# Fitting an antibody to the BAG3 BAG domain

The BAG domain of Arabidopsis thaliana BAG family molecular chaperone regulator 3 poses a problem of mixed chemistry. Its helices and connecting loop place hydrophobic side chains among acids and bases, so a binder must cover nonpolar surface without burying unpaired charges.

Target: SISDISFEVDRLAGQVSAFETVINKGGKVEEKSLVNLIEMLMNQLLRLDAIIADGDVKLMRKMQVQRVQKYVEALDLLK

Starting antibody Fv: VH: QVQLVQSGAEVKKPGASVKVSCKASGYTRTLESDHWVRQAPGQGLEWMGYILPYNGETKYNEKFKGKATMTSDTSASTAYMELSSLRSDDTAVYYCARALLKDSPFDYWGQGTTVTVSS VL: DIVMTQSPSTLSASVGDRVTITCKASQSIINFLAWYQQKPGKAPKLLISDASKLQSGVPSRFSGSGSGTEFTLTISSLQPDDFATYFCQQDDYDPFTFGQGTKLEIK

Co-folded model of the target and the binder:
């Protein structure tokens, strides 16, 4: 379950990187696309929150939560 | 950013009930959980449980099952905790607190609501 | 329930001192430990999460360390604003238990 979420976060991270590259090179990304990606990332936080975990499994979950938070913050700055 | 404002102090007689409110203002994301924490006079902090405003999910510290009932009104951005069958040892300050996830540290706290139970 | 034990219960210190507060867990909580500051009549304030992650807006003189069962909060140079009660909390296993507190008093 965490591995499925991690895979999806990796995929979404690729889209974040693509948007960052376009904007850093002077291009434009539609605000609607940024908002949509943020919503997709927030859905991963919902999936992570649903996992009942402790110990090492909770640590793995926390790492994914931190990744998602950083990606959302990065997208908020691009808006 | 986020502010949590709790209802005012309450004085109750044993056997009564009390309902404490916690209204959130400011921008928050939808996943944040509302927790309740008790602090008896001169004592430490006790976690009572949480409610998720998003779906109504609750979890109670076993010590407070049957004593506390947590609810949420998402349209009013307000969480509630009701204490039933009050006894004098329920006298305490009750805090609401918010966390990003249901099992995360509490980064925002309400000002506390003093509940005094005396005959 | 995981029991969190703080030491000392009371600490007297002067402005400019380096102080250390210890928190011990009854079983391993990896790094799932938070530190809070509470002043009289006020709600607790989150200082540190994940044993060592300083929260935004918290002065850098505060630091946390430790893992497993033993954790420390350090204030490198005590300021007047730092006289308060400090609580640790584990957030690994529910119920999410707090230490009994350490009261930091002016000498």
């Amino acid at each position: 379950s965490i591995s499925d979420i991690s895979f999806e976060v990796d995929r979404l991270a690729g889209q974040v990187s693509a948007f960052e590259t376009v904007i850093n090179k002077g291009g434009k990304v539609e605000e609607k696309s940024l908002v949509n990606l943020i919503e997709m990332l927030m859905n991963q936080l919902l999936r992570l929150d649903a996992i009942i975990a402790d110990g090492d499994v909770k640590l793995m979950r926390k790492m994914q939560v931190q990744r998602v938070q950083k990606y959302v913050e990065a997208l908020d700055l691009l808006k | 950013q986020v502010q949590l404002v709790q209802s005012g102090a309450e004085v109750k007689k044993p056997g009564a009930s009390v309902k404490v409110s916690c209204k959130a203002s400011g921008y928050t994301r939808t996943l944040e959980s509302d927790h309740w924490v008790r602090q008896a006079p001169g004592q430490g902090l006790e976690w009572m449980g949480y409610i998720l405003p998003y779906n109504g999910e609750t979890k109670y510290n076993e010590k407070f099952k049957g004593k506390a009932t947590m609810t949420s009104d998402t349209s009013a951005s307000t969480a509630y905790m009701e204490l039933s069958s009050l006894r004098s040892d329920d006298t305490a300050v009750y805090y609401c607190a918010r966390a990003l996830l249901k099992d995360s540290p509490f980064d925002y706290w309400g000002q506390g609501t003093t509940v005094t139970v005396s005959s | 329930d995981i029991v969190m034990t703080q030491s000392p219960s009371t600490l007297s210190a002067s402005v400019g001192d380096r102080v250390t507060i210890t928190c011990k867990a009854s079983q391993s909580i990896i790094n799932f430990l938070a530190w809070y500051q509470q002043k009289p009549g006020k709600a607790p304030k989150l200082l540190i999460s994940d044993a060592s992650k300083l929260q935004s807006g918290v002065p850098s003189r505060f630091s946390g360390s430790g893992s497993g069962t033993e954790f420390t909060l350090t204030i490198s140079s005590l300021q007047p604003d730092d006289f308060a009660t400090y609580f640790c909390q584990q957030d690994d296993y529910d119920p999410f238990t707090f230490g009994q507190g350490t009261k930091l008093e002016i000498k």

All structures and binding outcomes here come from prediction, not measurement. Numbering is sequential along each chain; antibody residues are marked heavy or light, and all others belong to the target.

Initially, heavy Leu31 covers Met42, Leu45 and Leu46, while heavy Leu101 meets Asp49 and Val65. Salt bridges join heavy Arg29 to Asp76, heavy Asp103 to Lys58 and Arg61, and light Asp50 to Lys62.

## Heavy Leu31Tyr and light Phe32Trp

These mutations loosen the predicted hold, so the start remains the working design. Light Phe32 originally rests against Lys58, Leu59 and Lys62. The larger side chains may crowd the helices, but the variant has no reliable pose to confirm this.

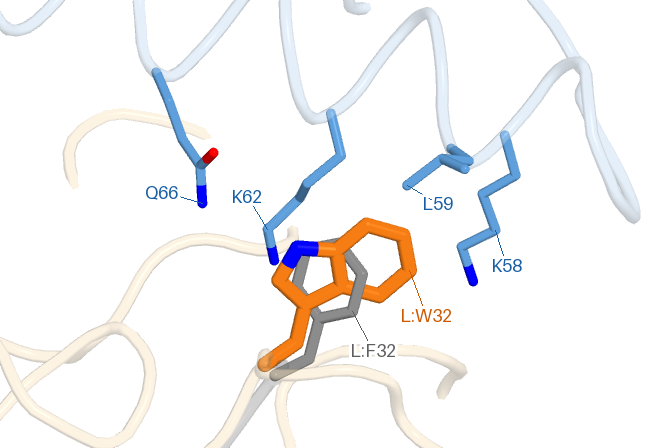
Light Phe32Trp near Lys58, Leu59, Lys62 and Gln66, with the old binder overlaid on the new pose (old side chain gray, new orange, target blue). These views use one predicted model apiece and draw its polar contacts as dashes; the text goes by what most predictions agree on, which may be fewer bonds.

## Heavy Arg29Phe/Leu31Ile and light Ile30Ala/Asp91Thr

This set is predicted to be roughly affinity-neutral and is dropped. Heavy Phe29 trades the Asp76 salt bridge for packing on Val72, and heavy Ile31 keeps leucine's partners. Light Ala30 meets Leu59 instead of Gly55 and Asp56, while light Thr91 loses a backbone hydrogen bond to Lys58. New packing may offset the lost polar contacts.

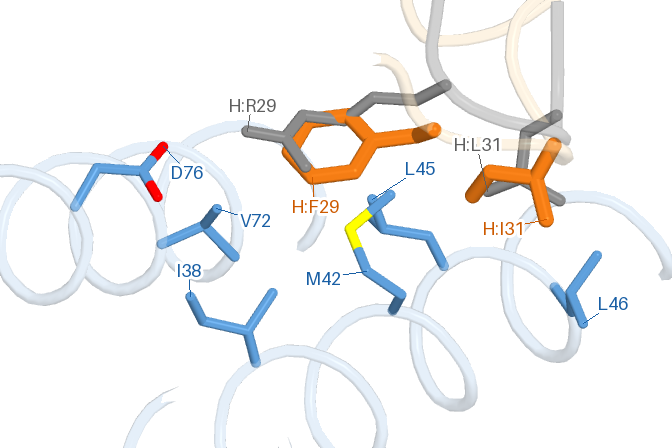
Heavy Arg29Phe/Leu31Ile with Ile38, Met42, Leu45, Leu46, Val72 and Asp76.

## Heavy Leu52Asn/Ser104Asp

This variant is predicted to bind more strongly and becomes the working design. Heavy Asp104 forms a salt bridge with Lys62 where serine had no lasting partner, while heavy position 52 goes from grazing Asp49 to no stable contact. The charge pair is the likelier cause, though neither mutation is tested alone.

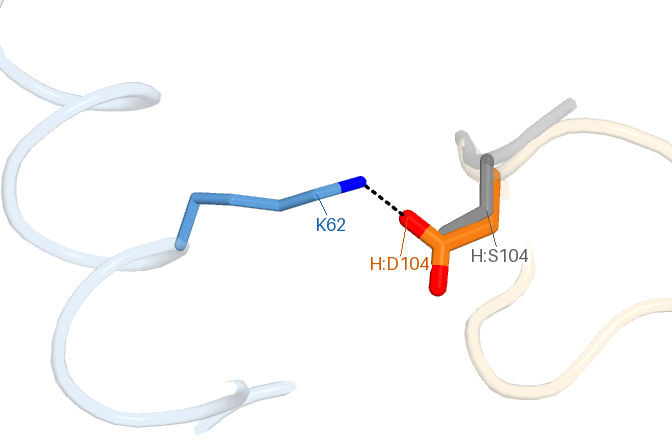
Heavy Ser104Asp with Lys62.

## Heavy Tyr54Arg/Glu57Lys/Leu100Ser and light Asp92Phe

With these mutations the modelled hold is far tighter, and all are carried forward. At previously idle positions, heavy Arg54 pairs with Asp49, and heavy Lys57 hydrogen-bonds to the Ala50 backbone and lies against Ile52. Light Phe92 bonds backbone to backbone with Gly55, already aspartate's partner, and adds packing there. Heavy Ser100 gives up Gln69.

The pose shifts, and heavy Asn52 now hydrogen-bonds to Asp49. Positive charge near that acid plausibly helps, but the gain belongs to the whole set.

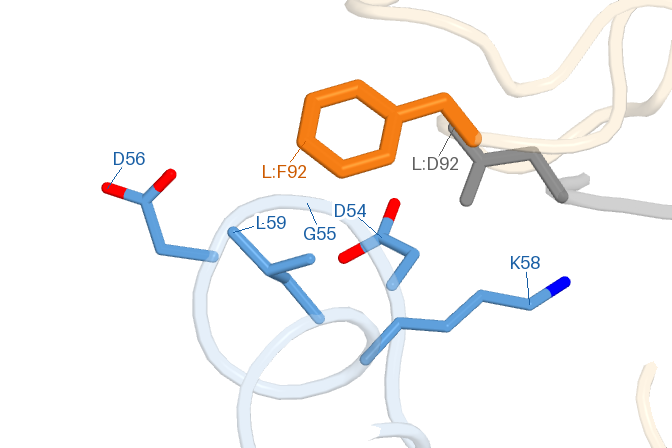
Light Asp92Phe with Asp54, Gly55, Asp56, Lys58 and Leu59.

## Heavy Leu31Thr and light Ile29Val/Asp94Phe

This combination is computed as about affinity-neutral and is not kept. Light Phe94 removes an acid beside Asp54 and extends packing to Ile52 and Ala53. Heavy Thr31 loses Leu45 but hydrogen-bonds to Asp49, and light position 29 stays out of contact. Heavy Leu101 also leaves Leu48, Asp49 and Arg61, so gains and losses may cancel.

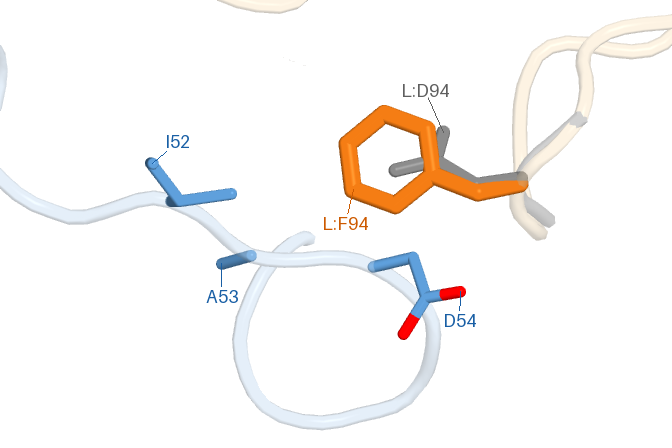
Light Asp94Phe with Ile52, Ala53 and Asp54.

## Heavy Asp104Gln and light Asp91Trp/Phe92Asn/Asp94Lys

This variant is expected to bind far less strongly than the working design and is discarded. Light Trp91 adds packing on Lys62, but light Asn92 loses Gly55 and light Lys94 loses Asp54 despite its complementary charge. Heavy position 104, already without its salt bridge, only brushes the target as glutamine. The pose shifts, possibly because the light chain releases the target loop.

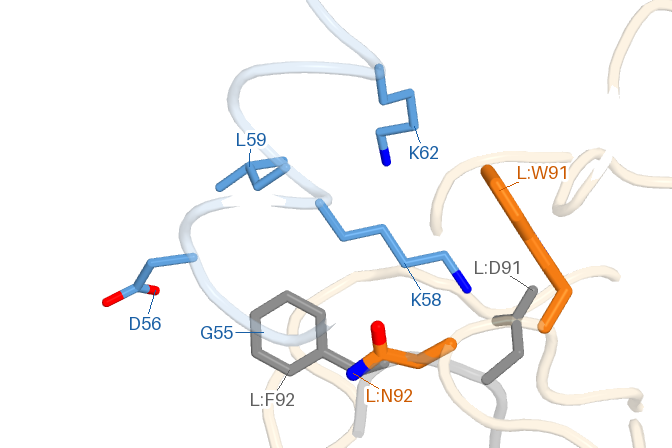
Light Asp91Trp/Phe92Asn with Gly55, Asp56, Lys58, Leu59 and Lys62.

## Heavy Asp104Gln and light Ile30Asp

The predicted effect of this pair is a looser hold, and the working design stands. Heavy Gln104 skims Lys62 and Gln66, and light Asp30, like isoleucine, hardly reaches Leu59. These contacts explain little, although elsewhere heavy Lys57 loses Ala50 and Ile52.

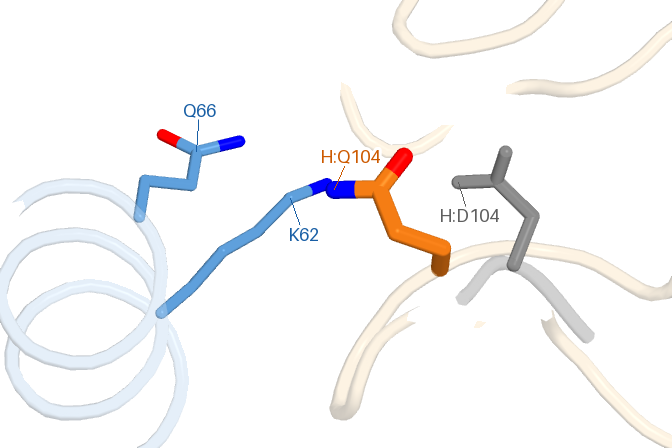
Heavy Asp104Gln with Lys62 and Gln66.

## Light Ile30Ala/Asp91Ser/Asp94Phe

These mutations are predicted to enhance affinity and join the working design. Light Phe94 again replaces an acid beside Asp54 with a ring spanning Ile52, Ala53 and Asp54, and heavy Lys59 reaches Ile52. Light Ser91 preserves the backbone bond to Lys58, while light Ala30 sheds a marginal contact with Leu59. Unlike in the earlier design with this phenylalanine, heavy Leu101 keeps its partners, which may let the benefit show.

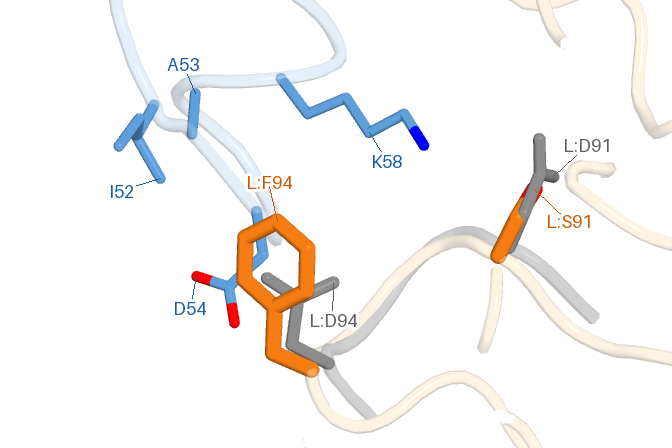
Light Asp91Ser/Asp94Phe with Ile52, Ala53, Asp54 and Lys58.

## Heavy Lys57Gly/Asp103Tyr and light Asp50Thr

Modelled binding is far weaker for this variant, which is set aside. It removes the heavy Lys57 side chain that reaches Ala50 and Ile52, and the light Asp50 charge that pairs with Lys62. Heavy Asp103 has no stable contact by now, though tyrosine adds bulk there. With no dependable pose, the cause stays open.

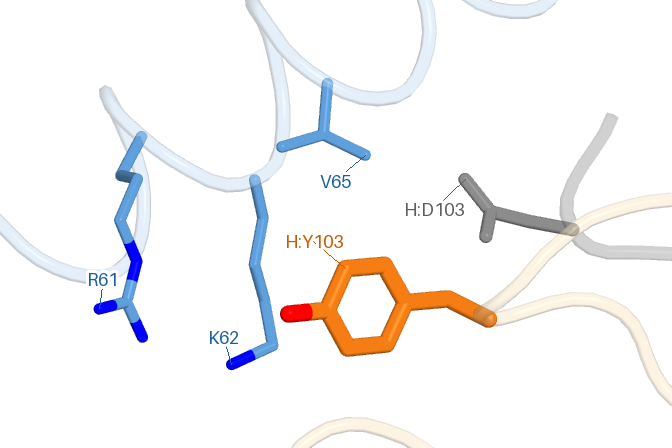
Heavy Asp103Tyr with Arg61, Lys62 and Val65, the old binder overlaid on the new pose.

## Heavy Arg54Tyr/Leu101Gly and light Phe92Asp

These changes leave the computed hold far looser and are not adopted. They remove the charge facing Asp49, the ring on Gly55, and the leucine lying among Leu48, Asp49, Arg61 and Val65. Glycine may also make the binder's loop floppier. Any of these could matter, and the new pose is uncertain.

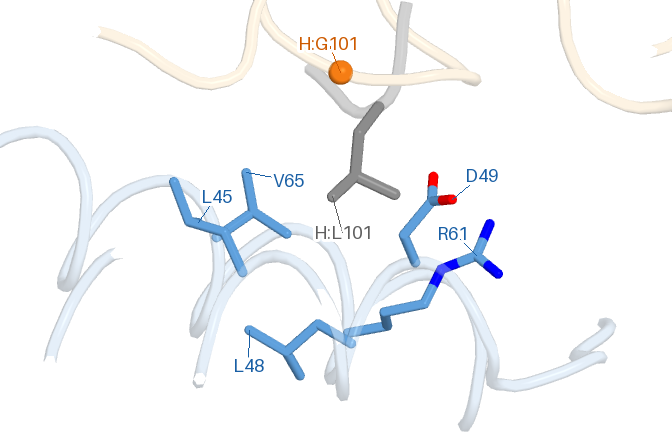
Heavy Leu101Gly with Leu45, Leu48, Asp49, Arg61 and Val65.

## Heavy Arg54Tyr/Lys57Trp and light Ser91Asp/Phe92Ser

This set is predicted to be strongly affinity-reducing and is dropped. No trustworthy pose emerges, even with heavy Leu101 retained. Losing the basic side chains at Asp49 and Ala50, or the packing on Gly55, is a plausible cause. Light position 91 bonds to Lys58 as either serine or aspartate in earlier designs, making it a weaker suspect.

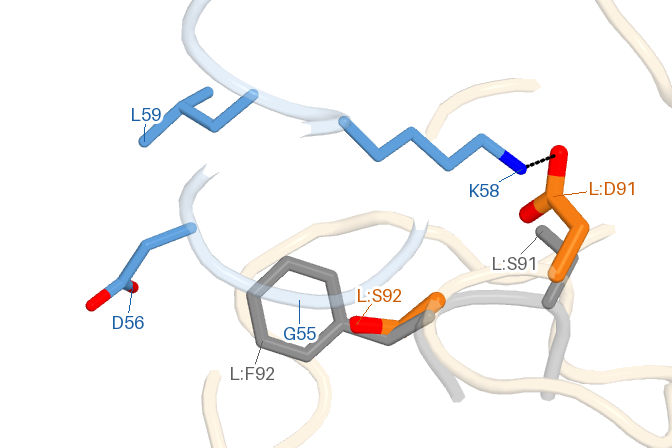
Light Ser91Asp/Phe92Ser with Gly55, Asp56, Lys58 and Leu59.

## Heavy Asn55Val/Lys102Ser and light Phe94Tyr

This variant is predicted to bind much less strongly, leaving the working design unchanged. Light Tyr94 keeps Asp54 but loses Ile52 and Ala53, perhaps because its hydroxyl suits that nonpolar patch poorly. Heavy Ser102 exchanges packing on Gln69 for hydrogen bonds to Asp49, which loses its salt bridge with heavy Arg54. Heavy position 55 only grazes Ala50 either way.

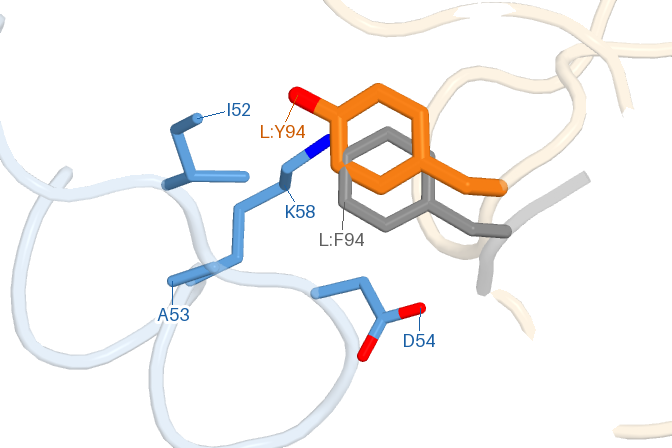
Light Phe94Tyr with Ile52, Ala53, Asp54 and Lys58.

## Heavy Asn52Thr and light Phe94Ser

This pair greatly loosens the expected hold and is discarded. Heavy Thr52 loses asparagine's hydrogen bonds to the Asp49 side chain and backbone. Light Ser94 keeps the backbone bond to Asp54 but none of the ring's packing. Both replacements may be too short for their roles.

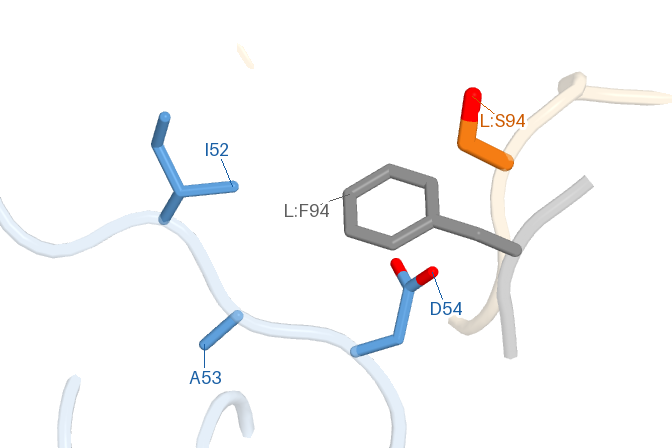
Light Phe94Ser with Ile52, Ala53 and Asp54.

## Heavy Lys102Tyr and light Phe92Arg

These mutations are computed to reduce affinity sharply and are not kept. Heavy Tyr102 adds Leu45 and Val65 to the existing Gln69 contact. Light Arg92 keeps the Gly55 backbone bond and trades packing there for a salt bridge with Asp56, while light Phe32 loses Lys62. The contacts do not readily explain so large a drop.

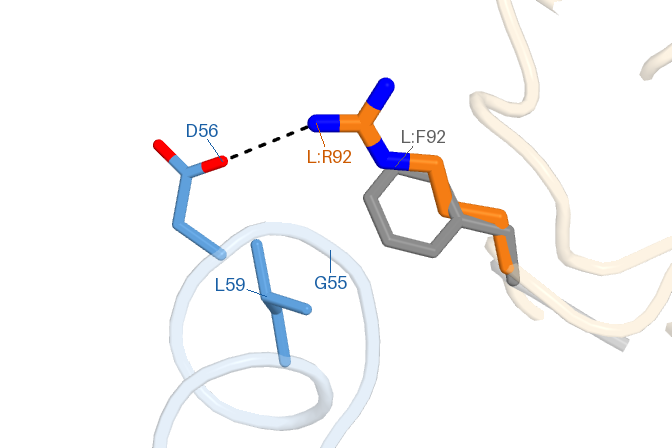
Light Phe92Arg with Gly55, Asp56 and Leu59.

## What this target wants

The best design carries heavy Leu52Asn/Tyr54Arg/Glu57Lys/Leu100Ser/Ser104Asp and light Ile30Ala/Asp91Ser/Asp92Phe/Asp94Phe. It is predicted to bind far better than the start, with a confidently modelled interface.

Final design: VH: QVQLVQSGAEVKKPGASVKVSCKASGYTRTLESDHWVRQAPGQGLEWMGYINPRNGKTKYNEKFKGKATMTSDTSASTAYMELSSLRSDDTAVYYCARASLKDDPFDYWGQGTTVTVSS VL: DIVMTQSPSTLSASVGDRVTITCKASQSIANFLAWYQQKPGKAPKLLISDASKLQSGVPSRFSGSGSGTEFTLTISSLQPDDFATYFCQQSFYFPFTFGQGTKLEIK

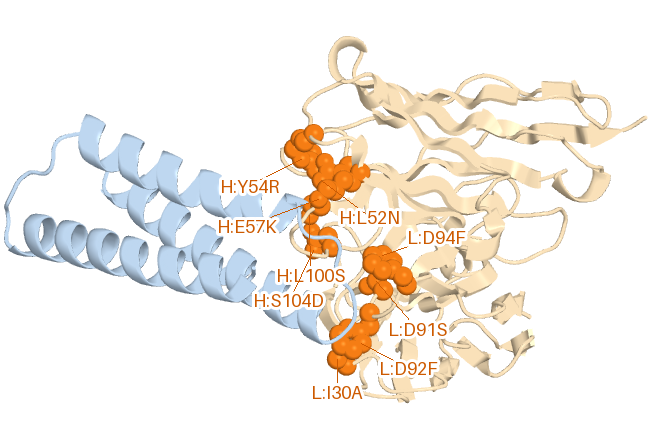
The final complex, with the target pale blue, the binder pale orange and side chains that differ from the start as orange spheres.

Around Asp49, Ala50 and Ile52, the predictions favor hydrogen-bond donors and positive charge: heavy Asn52, Arg54 and Lys57, supported by heavy Lys59. Along the helices they favor hydrophobic packing from heavy Leu31, heavy Leu101 and light Phe32, with light Asp50 answering Lys62 and heavy Lys102 against Gln69. On the loop from Ile52 to Gly55, they favor phenylalanine at light positions 92 and 94, beside a backbone bond from light Ser91 to Lys58.

They disfavor designs that strip the basic residues from heavy positions 54 and 57, enlarge heavy Leu31 and light Phe32 together, or replace light Phe92 or Phe94 with something more polar, even when a salt bridge results. Because every design changes several residues, these preferences are firmer for the combinations than for any single position.